# Mutations in a minibinder against the EthD family reductase of Arthrobacter yangruifuii

The site on this reductase combines an exposed β-strand with nearby aliphatic and aromatic side chains. A binder must replace the water that satisfies the strand's backbone while fitting the uneven, largely nonpolar surface beside it.

Target sequence: MQTLVVLYGHPLDHDAFRHHFTTVHLPLARNIPGIRNYRHSHQLTGTEGTAPYFALFEADFDDERAMREAMTTAEGQLANADIPHFASGGVTVFTYRR

Starting binder, 91 residues: MRRLPEVVDVEVVSIEAEPGQEMIPVTLRAEYGDQVLTVIQVMQRAKFERARGRFRVGDRFTVPASRLASPSPGSIAIAVAAEFLRRAARQ

Backbone model:
Amino acid sequence: MQTLVVLYGHPLDHDAFRHHFTTVHLPLARNIPGIRNYRHSHQLTGTEGTAPYFALFEADFDDERAMREAMTTAEGQLANADIPHFASGGVTVFTYRR
Amino acid sequence: MRRLPEVVDVEVVSIEAEPGQEMIPVTLRAEYGDQVLTVIQVMQRAKFERARGRFRVGDRFTVPASRLASPSPGSIAIAVAAEFLRRAARQ
Repeated sequence: MQTLVVLYGHPLDHDAFRHHFTTVHLPLARNIPGIRNYRHSHQLTGTEGTAPYFALFEADFDDERAMREAMTTAEGQLANADIPHFASGGVTVFTYRR
Repeated sequence: MRRLPEVVDVEVVSIEAEPGQEMIPVTLRAEYGDQVLTVIQVMQRAKFERARGRFRVGDRFTVPASRLASPSPGSIAIAVAAEFLRRAARQ
């Protein structure tokens, strides 16, 4: 199982981020082929102080190939293209095997 | 028995700064022991342009292992991204 993690930096407008994320971005993300167990939080806590990120999104795929193929689909491209509309604090992406 | 390294080794692998893009993906390769991670730091263009000249493809740096909450992929990625952003924001 391959896990995709997206970390969002602190945006200029927290309420606008939350609204767009829940009403526009999540519907796009859940349409990505093969996406499983997607989960998110807008309340991150740092282990040694203030959290460096505002929000977290995670999802699973069957394997790394399934994840890479999913990102090349129209649905994957639409989800990626939506990010600039709400993620003014930047985005950090990484993946790992479970 | 192998010992965990004292640093995470990081390389700037690619910068995708196409004209007209507002969000600039910077791809980092992080190595810690036998773990190899791809970490993509996406920067706003304004921030990227202020940092222009402070990093380029092929640049390498390290993150002290003391900065890791654990040797997990998530801890490595967070520490790597944070150190890259600190370097990009200097001055």

Strand 3 of the binder pairs with the target strand spanning V91 to Y96. Binder helix 2 lies against target L7, Y53, F94 and Y96, while binder M23 and Q44 meet target P84 and S88, respectively. All structures and all effects on binding described here are computed, not measured. Each candidate mutates the current lead, the best binder so far, and is compared with it.

## 1. V39F/Q41N

The predicted effect of V39F/Q41N on binding is a large reduction. In strand 3, V39 only grazes target T92, V93 and F94, while Q41 hydrogen-bonds to target T92 and the V91 backbone. The candidate has no reliable docked structure. Crowding by phenylalanine or the shorter reach of asparagine could be responsible.

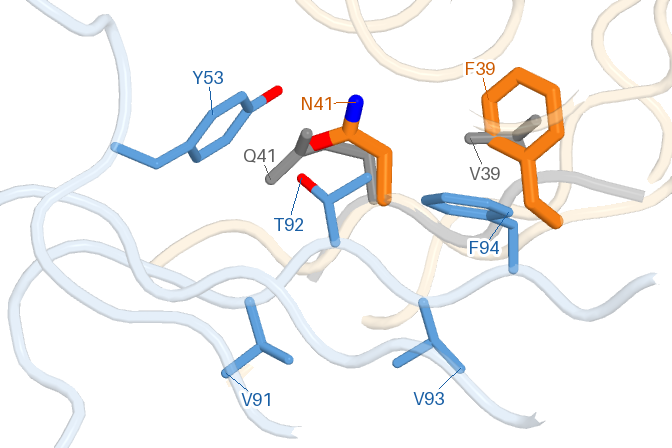
V39F/Q41N overlaid on the earlier pose near target Y53 and V91 to F94, with old side chains gray, new ones orange and target residues blue. Only one of the repeated predictions is pictured each time, with dashes for its possible hydrogen bonds; a bond that most other predictions lack is treated as absent in the text.

## 2. L37K/I40L

Under L37K/I40L, predicted binding is impaired. Earlier, L37 brushes target T95 and the I40 backbone pairs with target V93; now the binder cannot be placed with confidence. Lysine adds charge and leucine lacks the β-branching that favors strands, so either may contribute.

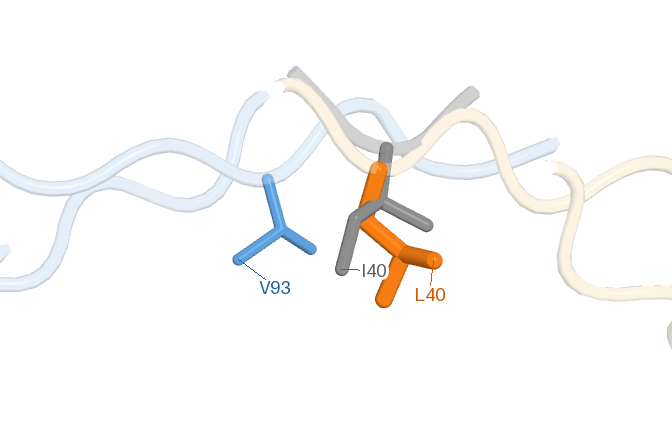
I40L beside target V93.

## 3. E31R

Carrying E31R, the binder is essentially unchanged in predicted binding. Neither residue at this strand 2 position makes lasting contact with the target, which probably explains why the charge reversal is tolerated. The starting design remains the current lead.

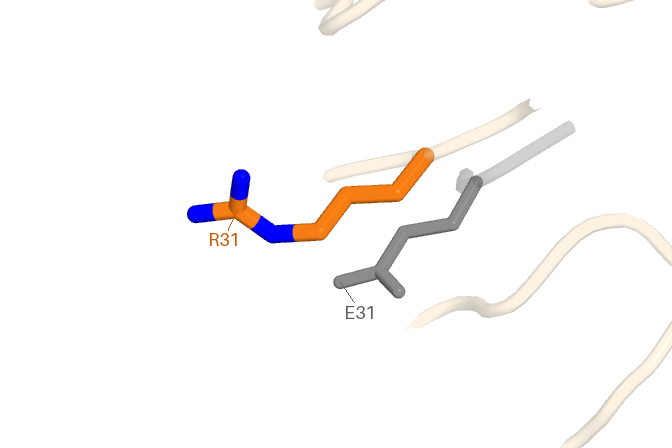
E31R, with no target residue near enough to draw.

## 4. P73A/A77Y

Modeling suggests that P73A/A77Y greatly loosens binding. In helix 2, P73 rests against target Y96 and A77 against target F94, but the candidate settles into no dependable pose. Alanine may lose the proline ring's contact, or tyrosine may be too large to sit against the target's phenylalanine.

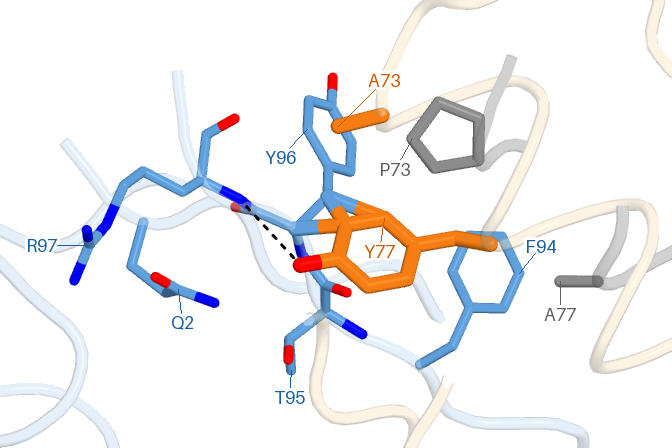
P73A/A77Y with target F94, T95, Y96 and R97.

## 5. Q44F/A82Q

The computed effect of Q44F/A82Q is an improvement in binding. In strand 3, Q44 touches target S88, whereas F44 covers A87 as well. Binder M23 also reaches target I83, and binder T38 gains backbone pairing with target T95. Position 82, in helix 2, has no persistent contact before or after. The aromatic ring is thus the likelier cause, although it is not tested alone. Both mutations enter the current lead.

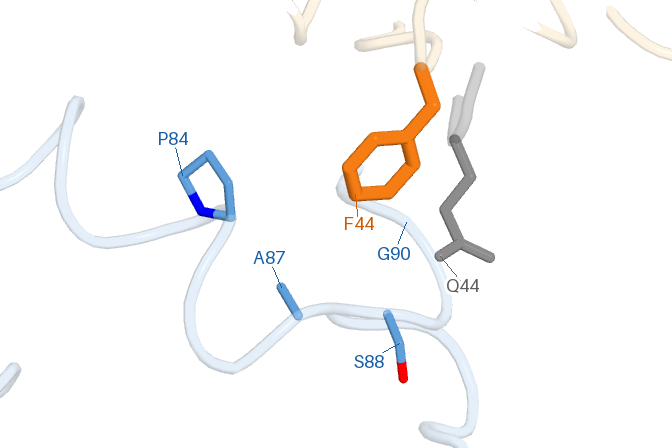
Q44F with target P84, A87, S88 and G90.

## 6. V39W/F44V

Binding under V39W/F44V is predicted to be severely impaired, and no credible complex emerges. Tryptophan adds considerable bulk where V39 skims target T92 to F94, while valine removes the ring that lies on target A87 and S88. The two effects cannot be separated.

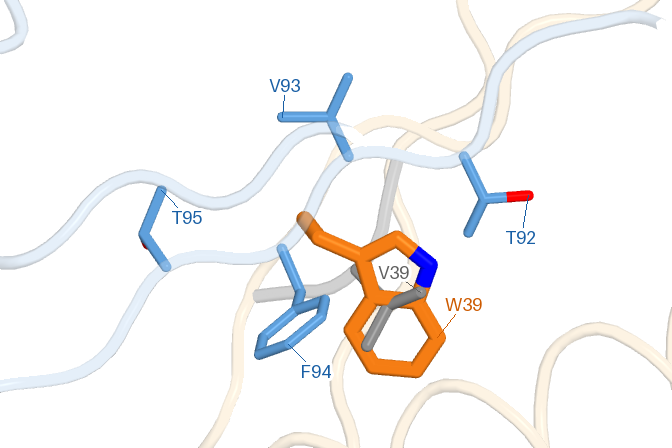
V39W overlaid on the earlier pose, with target T92 to T95.

## 7. V39F

With V39F alone, the binder is expected to bind far more weakly. Valine's slight contact with target T92 to F94 gives way to an uncertain pose. This mutation could by itself account for candidate 1, and it suggests that the position has no room for an aromatic ring.

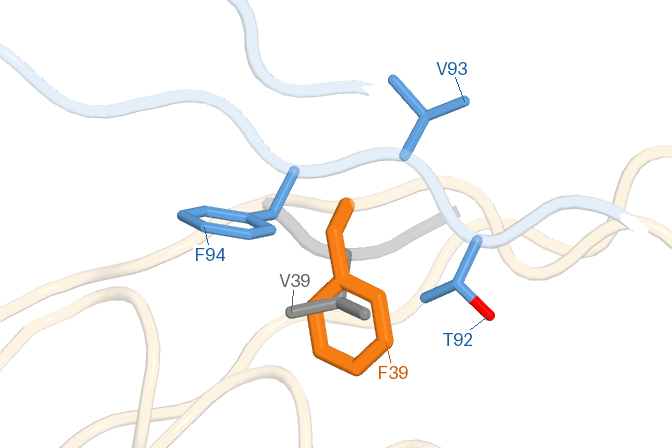
V39F overlaid on the earlier pose, with target T92, V93 and F94.

## 8. Q41S

The calculations indicate that Q41S markedly loosens binding, leaving no reliable pose. Serine can form hydrogen bonds, but it is probably too short to reach target T92 and the V91 backbone as glutamine does. Asparagine in candidate 1 may share that limitation.

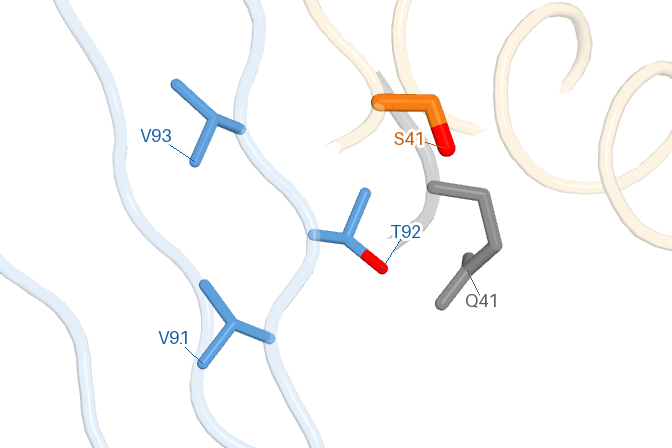
Q41S with target V91, T92 and V93.

## 9. V42H

The modeled effect of V42H on binding is an improvement. Like valine, histidine pairs with target V91 through the strand 3 backbone and packs against it. The unchanged contacts do not explain the gain. V42H joins the current lead.

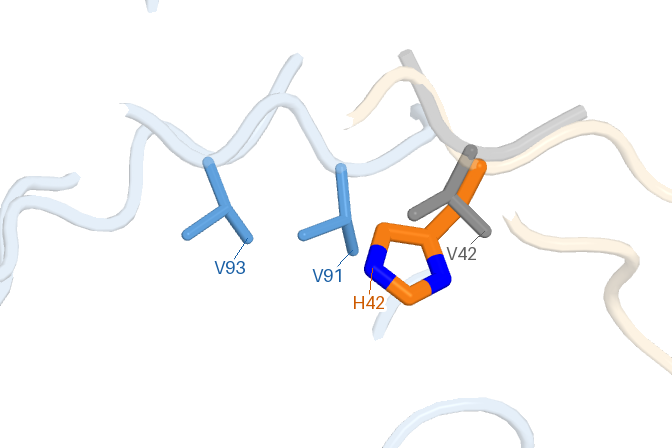
V42H with target V91 and V93.

## 10. A30V/A69P

Under A30V/A69P, predicted binding is improved. Neither position holds a contact with the target before or after, yet binder L37 now packs against target Y96 and binder I40 against target V93. Valine suits strand 2 and proline can stiffen the loop at position 69, so either may act by steadying the binder's fold. Both are carried forward.

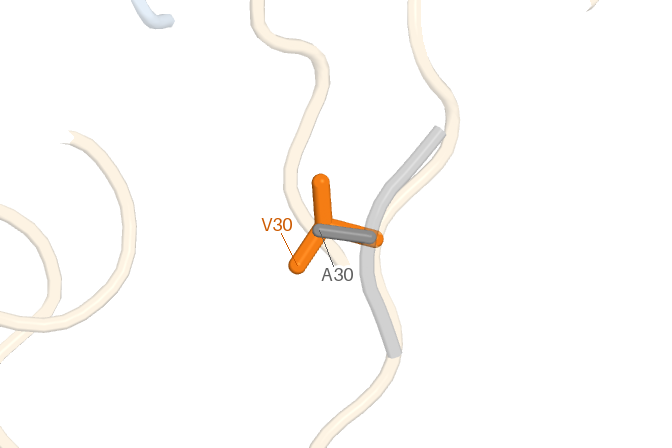
A30V, with no target residue near enough to draw.

## 11. A77I/A81F

Carrying A77I/A81F, the binder is strongly impaired in predicted binding. A77 sits on target F94 and A81 lightly touches target Y53 and T92; with both enlarged, the pose is unresolved. As in candidate 4, added bulk may hold helix 2 away from the target.

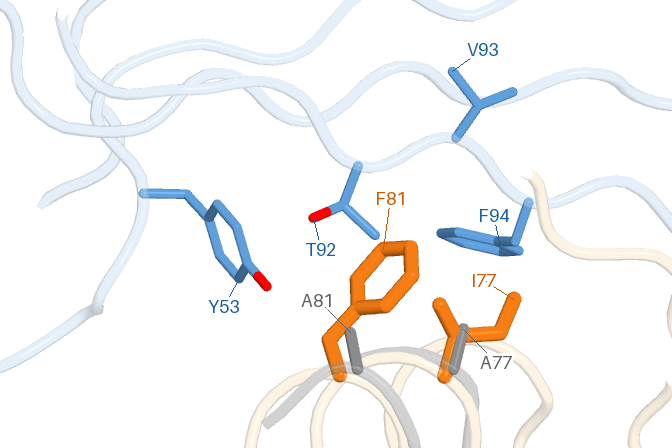
A77I/A81F overlaid on the earlier pose, with target Y53 and T92 to F94.

## 12. T38S/A77G

The modeled complex suggests that T38S/A77G substantially loosens binding. S38 keeps the backbone pairing with target T95, but G77 only grazes target F94. Binder V39 gains packing on that ring and F44 on target A87, while binder I40 loses packing on target V93. Glycine removes a contacting methyl group and favors helices less than alanine, though serine may also weaken the strand.

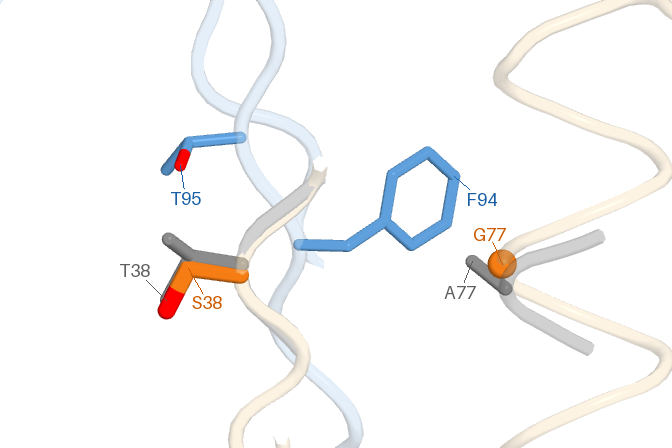
T38S/A77G with target F94 and T95.

## 13. F44Y

The predicted effect of F44Y is a large reduction in binding. Tyrosine retains phenylalanine's contact with target S88 and adds a hydrogen bond to the target A87 backbone, so the contacts do not account for the loss. Possibly the bond fails to repay the cost of stripping water from the hydroxyl.

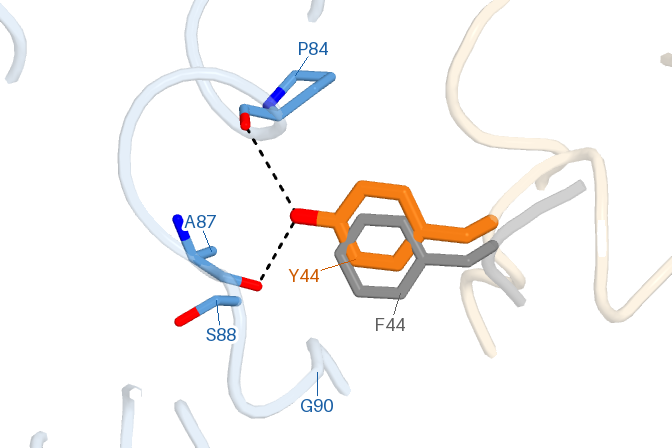
F44Y with target P84, A87, S88 and G90.

## 14. V39I/F44Y

Binding under V39I/F44Y is computed to be greatly impaired. I39, like valine, only skims target T92 to F94. Y44 again hydrogen-bonds to target A87 and packs on it as well as S88, while binder I40 loses its packing on target V93. Isoleucine does not rescue F44Y, and its own effect is unknown.

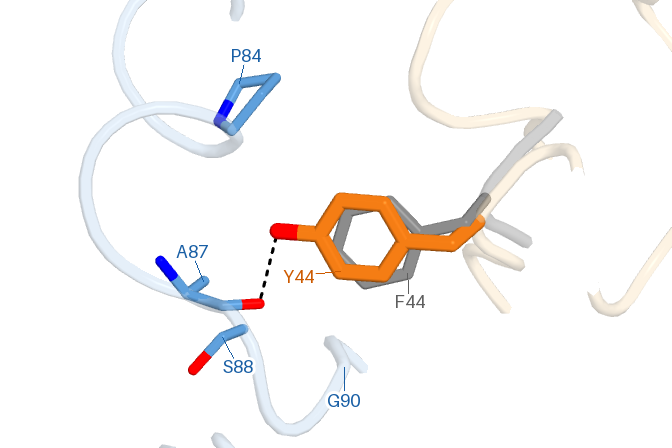
F44Y in the double mutant, with target P84, A87, S88 and G90.

## 15. L37K

With L37K, the binder is much poorer in predicted binding. Leucine packs against target Y96, but lysine keeps no stable contact and the binder shifts. Binder Q82 gains a hydrogen bond to target Y53, while the pairing of T38 with target T95 and the packing of I40 on target V93 disappear. A hydrophobic residue appears to secure this end of strand 3, consistent with candidate 2.

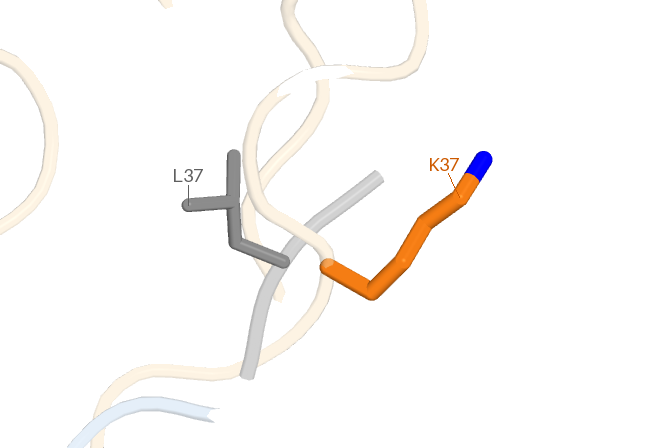
L37K, with the earlier binder overlaid on the new pose and no target residue near enough to draw.

## 16. T38S/H42M

Modeling indicates that T38S/H42M sharply loosens binding. S38 still pairs with target T95, and M42 retains histidine's pairing and packing with target V91, so the contacts offer no explanation. T38S also occurs in candidate 12, but it is never tested alone.

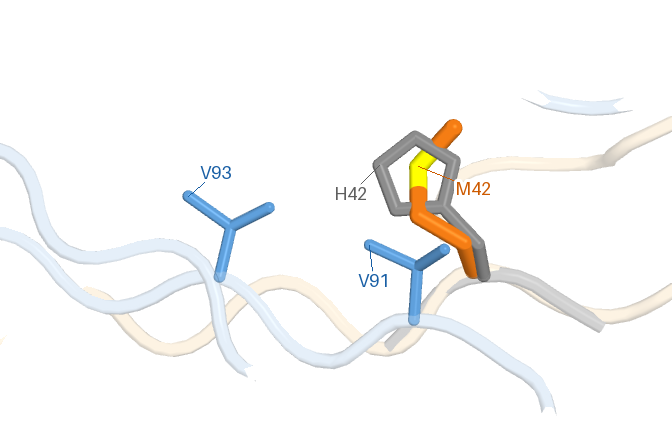
H42M with target V91 and V93.

## 17. A81I

The computed effect of A81I on binding is a large reduction. Alanine's light contact with target Y53 and T92 becomes firmer packing on T92, and binder V39 packs on target F94. However, binder L37 and I40 lose their packing on target Y96 and V93. The larger side chain on helix 2 seems to gain local contact at the expense of the fit along strand 3.

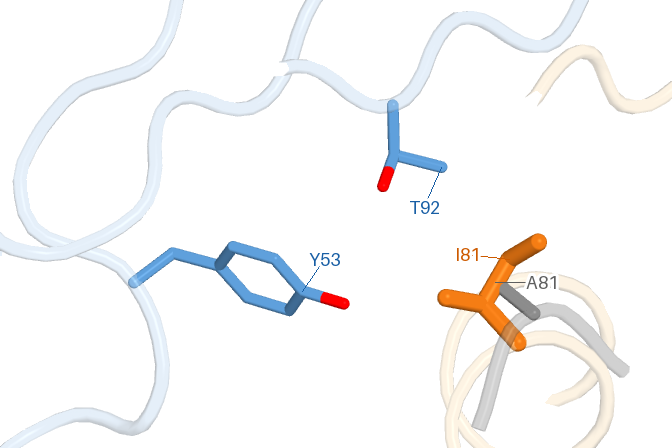
A81I with target Y53 and T92.

## 18. I40V/I78L

Under I40V/I78L, predicted binding is heavily impaired. V40 keeps the backbone pairing with target V93 but no longer packs against it. In helix 2, L78 retains isoleucine's contact with target Y53 but loses target L7. Each conservative mutation gives up nonpolar contact, and either could explain the result.

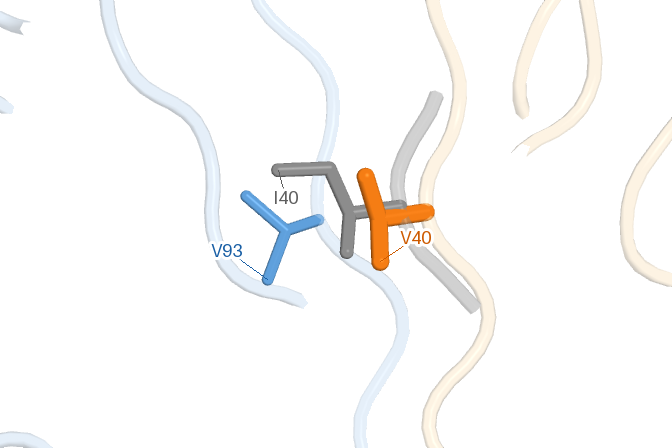
I40V beside target V93.

## The final design and what the site favors

The best design is candidate 10, which carries A30V/V42H/Q44F/A69P/A82Q. It has a confidently modeled interface and is predicted to bind far better than the starting design.

Final binder: MRRLPEVVDVEVVSIEAEPGQEMIPVTLRVEYGDQVLTVIQHMFRAKFERARGRFRVGDRFTVPASRLPSPSPGSIAIAVAQEFLRRAARQ

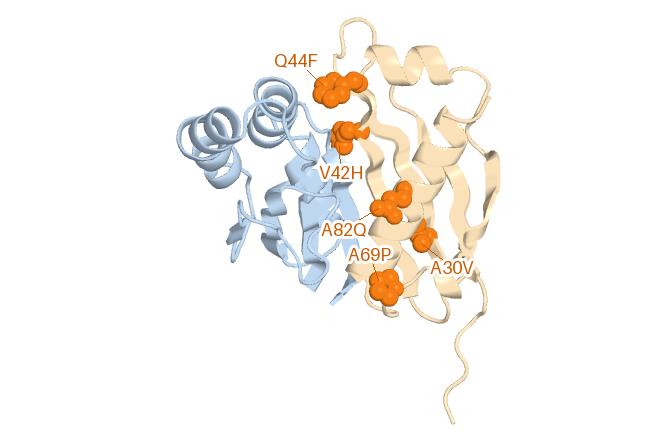
The final complex, with the target pale blue, the binder pale orange and side chains that differ from the start shown as orange spheres.

The predictions favor a binder strand whose backbone at positions 38, 40 and 42 pairs with target T95, V93 and V91. Along it, they favor the reach of glutamine at 41, toward target T92 and the V91 backbone, and histidine over valine at 42. Hydrophobic L37 covers target Y96, and I40 packs on target V93. At 44, phenylalanine is preferred to tyrosine against target S88, while binder E22 and M23 cover target P84, with M23 also reaching I83.

On helix 2, the favored arrangement places P73 on target Y96, A77 on target F94 and I78 on target L7 and Y53, with a small residue at 81. The evidence for 40, 73, 77 and 78 comes only from paired mutations, as does that for V30 and P69, which may help from outside the interface.

The predictions most clearly disfavor phenylalanine at 39, serine at 41, lysine at 37, tyrosine at 44 and isoleucine at 81. An added hydrogen bond or closer local contact does not ensure better predicted binding at this site, where the fit of the whole paired strand appears to matter more.